Mutating an antibody Fv against a nuclear transport factor 2 family protein

The target, a nuclear transport factor 2 family protein from a Geodermatophilaceae bacterium (possibly one domain of it): MSTPLDLIVAWHDAVRDRDLEAVAGLVHSDVEVGGPKGSGHGVDLIREWVQTSGIGLEIESFLQRGLTFVVGQEATWPDPDAAGGRTQPVAVASVFVVQGARISKILRFDEAEAALEAAGFRSTPN

The starting antibody Fv: VH: EVQLLESGGGLVQPGGSLRLSCAASGFTISEAAMSWVRQAPGKGLEWVSAIRFRRGRIYYADSVKGRFTISRDNSKNTLYLQMNSLRAEDTAVYYCAKDPLSDSDPDFWGQGTLVTVSS VL: DIQMTQSPSSLSASVGDRVTITCRASQSIGKNLNWYQQKPGKAPKLLIYAADILESGVPSRFSGSGSGTDFTLTISSLQPEDFATYYCQQGRFSIRTFGQGTKVEIK

The site centred on a strand running from E58 to L63, flanked by helical residues L5 and V9, strand residues E74 and V90, and a helix bearing A112, E113 and L116. Target residues have no prefix, while H: and L: mark the antibody's heavy and light chains, each numbered sequentially. All structures and binding effects here, however plausible, were computed rather than measured. Each design was compared with the parent sequence, the best found up to that point.

The first design, H:S102I + L:I53L, was expected to hurt binding badly. In the parent sequence, H:S102 in CDR-H3 lay against L116, and L:I53 in CDR-L2 against E113. The mutant could not be placed reliably, so neither mutation could be singled out.

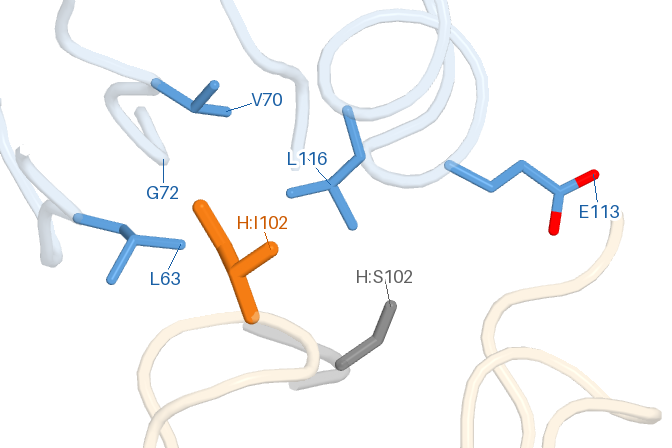
H:S102I near L63, E113 and L116, with the old side chain gray, the new one orange and target residues blue. Throughout, dashed lines are the polar contacts of just the one model drawn; a bond that most other predictions lack is treated as absent in the text.

H:R52Q was also expected to hurt greatly. This CDR-H2 arginine had formed salt bridges with E60 and E74. No dependable complex emerged with glutamine, which probably suffered from offering these acids no positive charge.

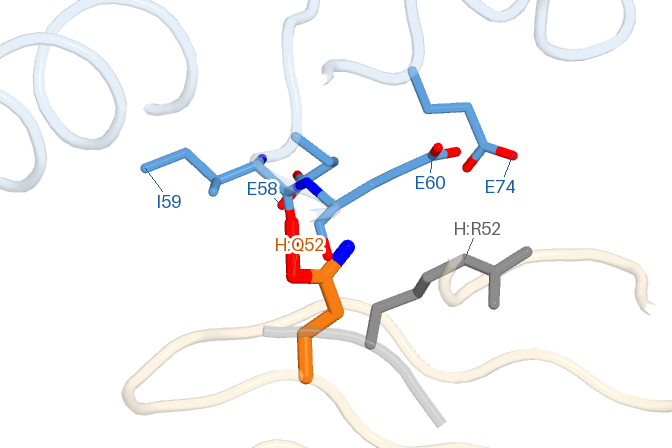
H:R52Q beside E60 and E74.

For H:L101E + L:R92G, the prediction was a severe loss. H:L101 had rested on F62, L63 and A112, while L:R92 in CDR-L3 touched V90 and shared a backbone hydrogen bond with A91. The new binding mode was uncertain, but a charge on a hydrophobic patch and a loop loosened by glycine were both plausible costs.

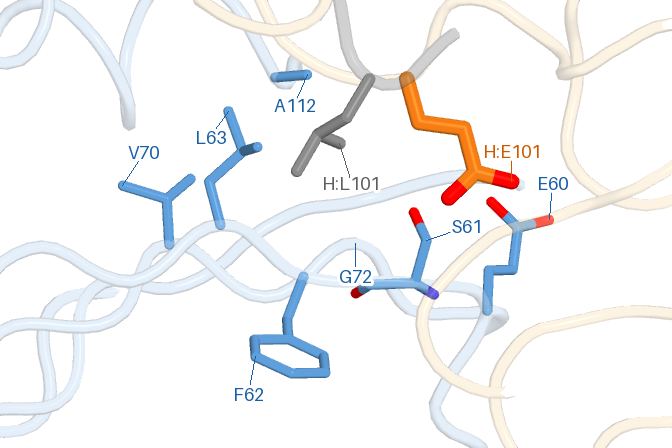
H:L101E laid onto the parent pose near F62, L63 and A112.

Combining H:A33N + H:F53I was expected to hurt heavily. H:A33 in CDR-H1 had only grazed E60 and S61, whereas H:F53 nestled among L5, V9, I59, E60 and F62, its backbone hydrogen-bonded to that of E60. Isoleucine may have fitted poorly or asparagine crowded the strand, but there was no trustworthy structure to consult.

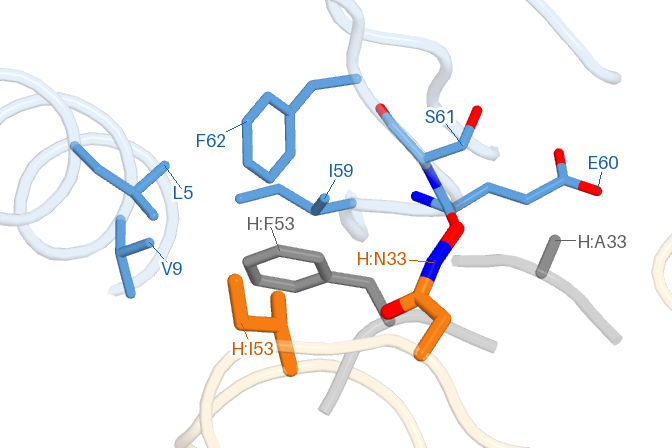
H:A33N + H:F53I with L5, V9 and I59 through F62.

H:F53S + L:R96T brought another large predicted loss. Serine removed the ring from that hydrophobic cluster, while L:R96 had held no steady target contact. The ring was the likelier cause, though the mutations came together and the mutant found no convincing placement.

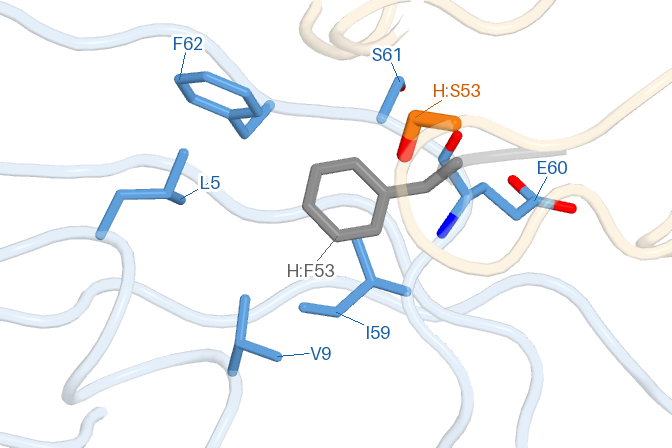
H:F53S laid onto the parent pose among L5, V9, I59 and F62.

On its own, L:R92Q was expected to hurt sharply. Glutamine could in principle have kept the packing on V90 and the backbone bond to A91, yet the complex could not be modelled with confidence. The old contacts did not explain so large an effect.

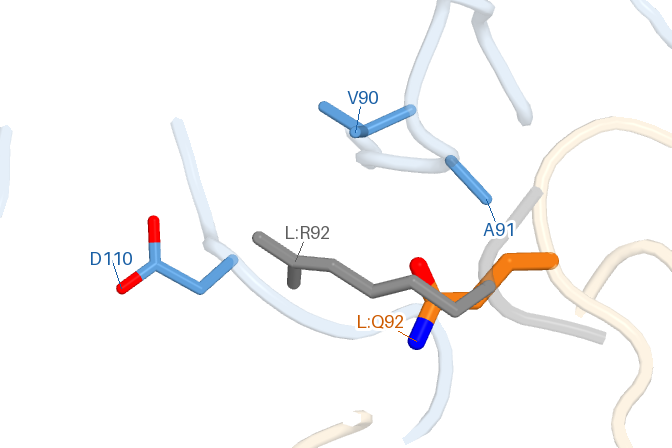
L:R92Q laid onto the parent pose near V90, A91 and D110.

L:S94P was expected to help, and it entered the parent sequence. This CDR-L3 position traded a hydrogen bond to E74 for packing on P89, while H:E31 eased off F62 and H:L101 off A112. Proline's nonpolar ring, and perhaps a stiffer loop, apparently outweighed those losses.

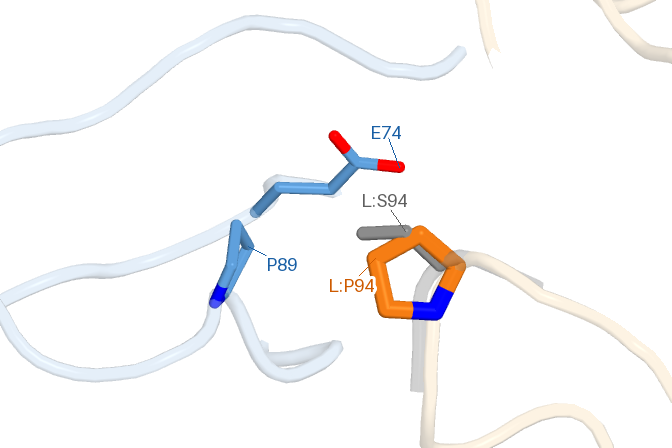
L:S94P with E74 and P89.

On that background, H:R52Y + H:L101Q was expected to hurt severely. It removed the charge facing E60 and E74 and put a polar amide where leucine had covered F62 and L63. Either could have been responsible, and no reliable structure resulted.

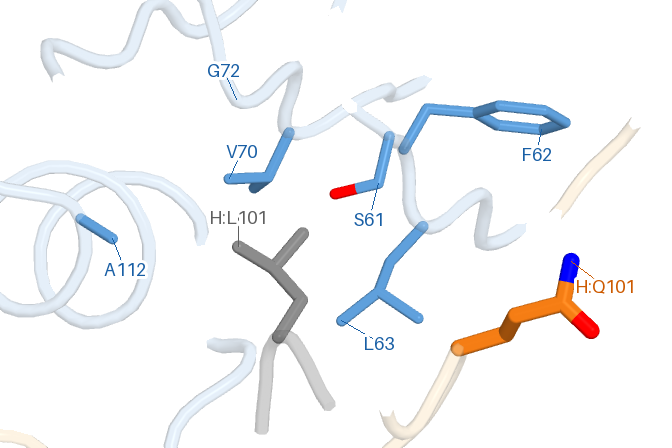
H:L101Q laid onto the parent pose near F62, L63 and V70.

Next, H:S102Y was expected to hurt. Serine had touched L116, but tyrosine leaned on A112 instead, and H:D105 lost its contact with L63. The bulky ring may have disturbed the seating of CDR-H3.

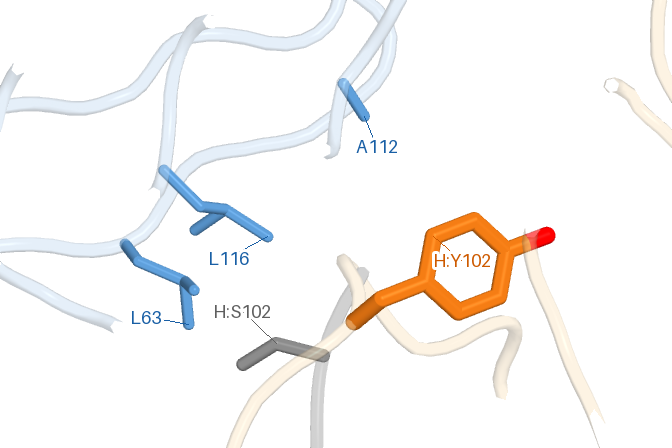
H:S102Y near L63, A112 and L116.

The pair H:E31D + H:S104L was expected to help and was carried forward. The shorter aspartate in CDR-H1 settled on F62, which glutamate had by then only brushed. In CDR-H3, leucine gave up serine's hydrogen bond to R65 for glancing contacts with L63, R65, L116, F121 and R122. Nearby, H:D103 gained a salt bridge to R122 as H:S102 drew back from L116. The benefit may have come partly from this rearrangement, and could not be assigned to either mutation alone.

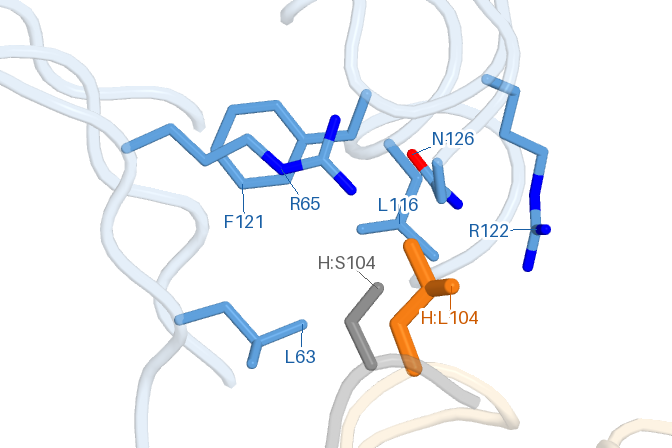
H:S104L among L63, R65, L116, F121 and R122.

With H:R52K + L:I53Y, predicted binding improved, and both joined the parent sequence. Lysine kept the packing and salt bridge with E60 but not the bridge to E74, suggesting that the latter was dispensable. Tyrosine stayed on E113 and also reached R122, while H:L101 gained packing on V70 and H:L104 on L116. Broader packing plausibly helped, although the two mutations were not separated.

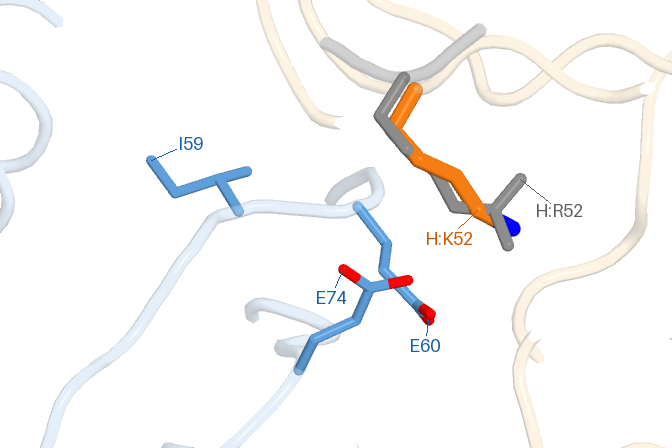
H:R52K with I59, E60 and E74.

H:D31S + H:L104Y was expected to hurt a great deal. Serine still met F62, but tyrosine made no lasting contact, whereas leucine had lain on L116 and F121. H:L101 also lost V70. The contacts pointed toward an ill-fitting tyrosine without clearing the serine.

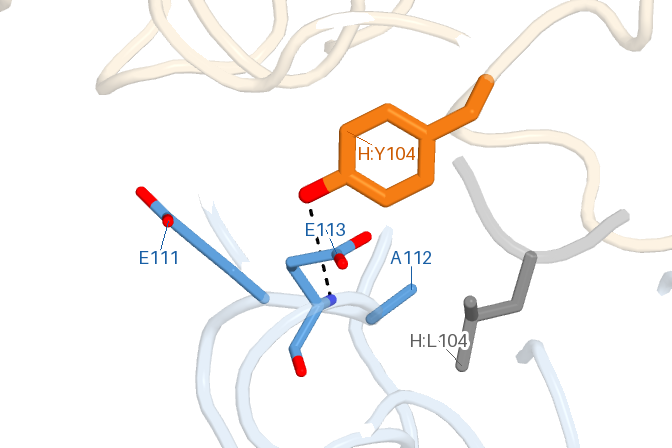
H:L104Y with E111, A112 and E113, the parent binder laid onto the new pose.

Tried alone, H:F53S was expected to hurt strongly. Serine retained the backbone hydrogen bond with E60 and added another to that residue's backbone, but the packing on L5, V9, I59 and F62 vanished. H:L101 slipped off V70 and H:L104 off L116. New contacts, including a salt bridge from H:R55 to D13, apparently could not replace the burial of an aromatic ring.

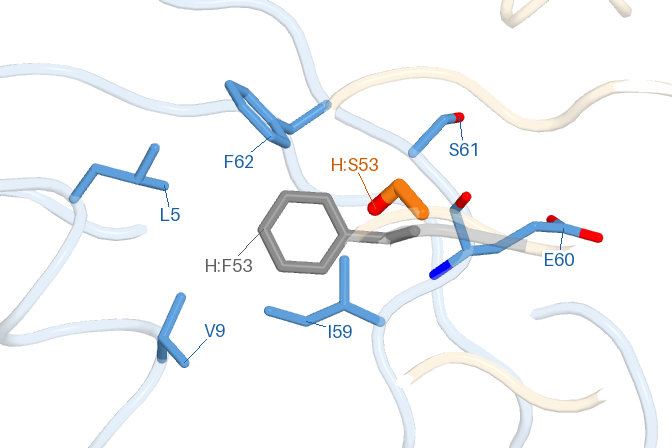
H:F53S with L5, V9, I59, E60 and F62.

For H:D103W, the expected harm was large. Aspartate had sat near the like-charged E113 but paired with R122. Tryptophan packed on A112 instead, and although L:Y53 gained a hydrogen bond to E117, H:L101 lost L63 and V70. Any relief from repulsion seemed too small to repay the lost salt bridge and packing.

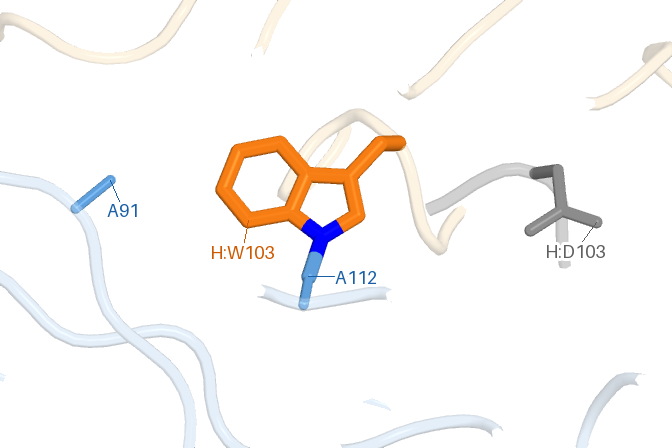
H:D103W with A91 and A112, the parent binder laid onto the new pose.

H:S102A + L:K31Q was expected to hurt. Alanine rested on L116, which serine had only skimmed, and glutamine in CDR-L1 grazed E111 as lysine had. These contacts did not explain the decline, though losing a positive charge near E111 may have contributed.

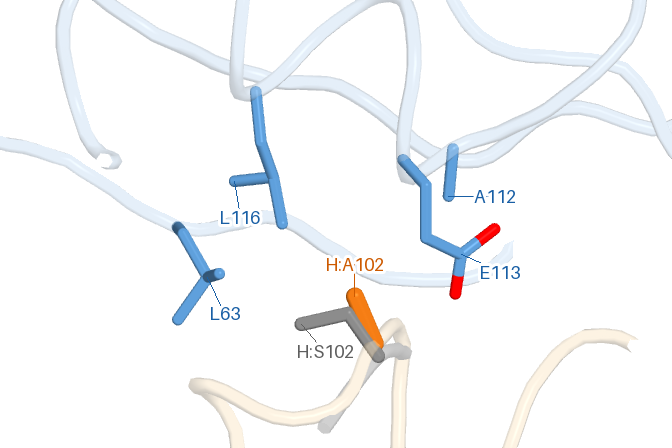
H:S102A near L63, A112, E113 and L116.

The best design overall carried H:E31D + H:R52K + H:S104L + L:I53Y + L:S94P. It was predicted to bind far better than the start, with a confidently modelled interface.

Its sequence: VH: EVQLLESGGGLVQPGGSLRLSCAASGFTISDAAMSWVRQAPGKGLEWVSAIKFRRGRIYYADSVKGRFTISRDNSKNTLYLQMNSLRAEDTAVYYCAKDPLSDLDPDFWGQGTLVTVSS VL: DIQMTQSPSSLSASVGDRVTITCRASQSIGKNLNWYQQKPGKAPKLLIYAADYLESGVPSRFSGSGSGTDFTLTISSLQPEDFATYYCQQGRFPIRTFGQGTKVEIK

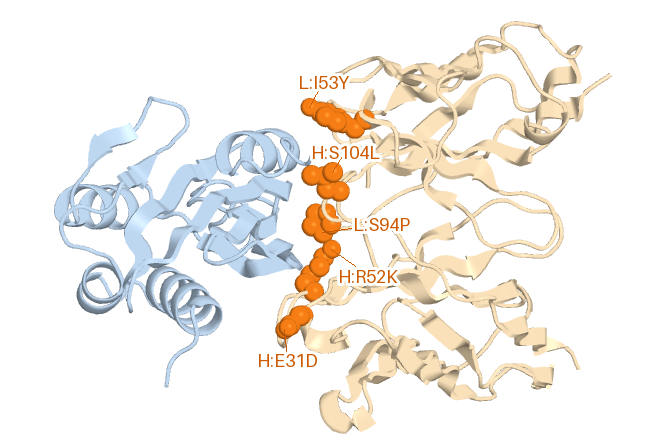
The final complex, with the target pale blue, the binder pale orange and the side chains changed from the start as orange spheres.

The predictions favored hydrophobic anchors bordered by matched charges. In CDR-H2, that meant phenylalanine at H:53 against L5, V9, I59 and F62, with lysine or arginine at H:52 facing E60, which L:R96 also bridged in the final complex. In CDR-H3, it meant leucine at H:101 on F62, L63, V70 and A112, serine at H:102, aspartate at H:103 for R122, and leucine at H:104 on L116 and F121. Around these, the favored design placed H:D31 on F62, H:Y59 on E74, L:Y53 on E113 and R122, L:R92 on V90 and A91, and L:P94 on P89.

The predictions argued against giving up the ring at H:53, the charge at H:52 or the arginine at L:92, and against bulky residues at H:102 or H:103. Polar residues at H:101 and tyrosine at H:104 also looked unfavorable, though that evidence came only from paired mutations.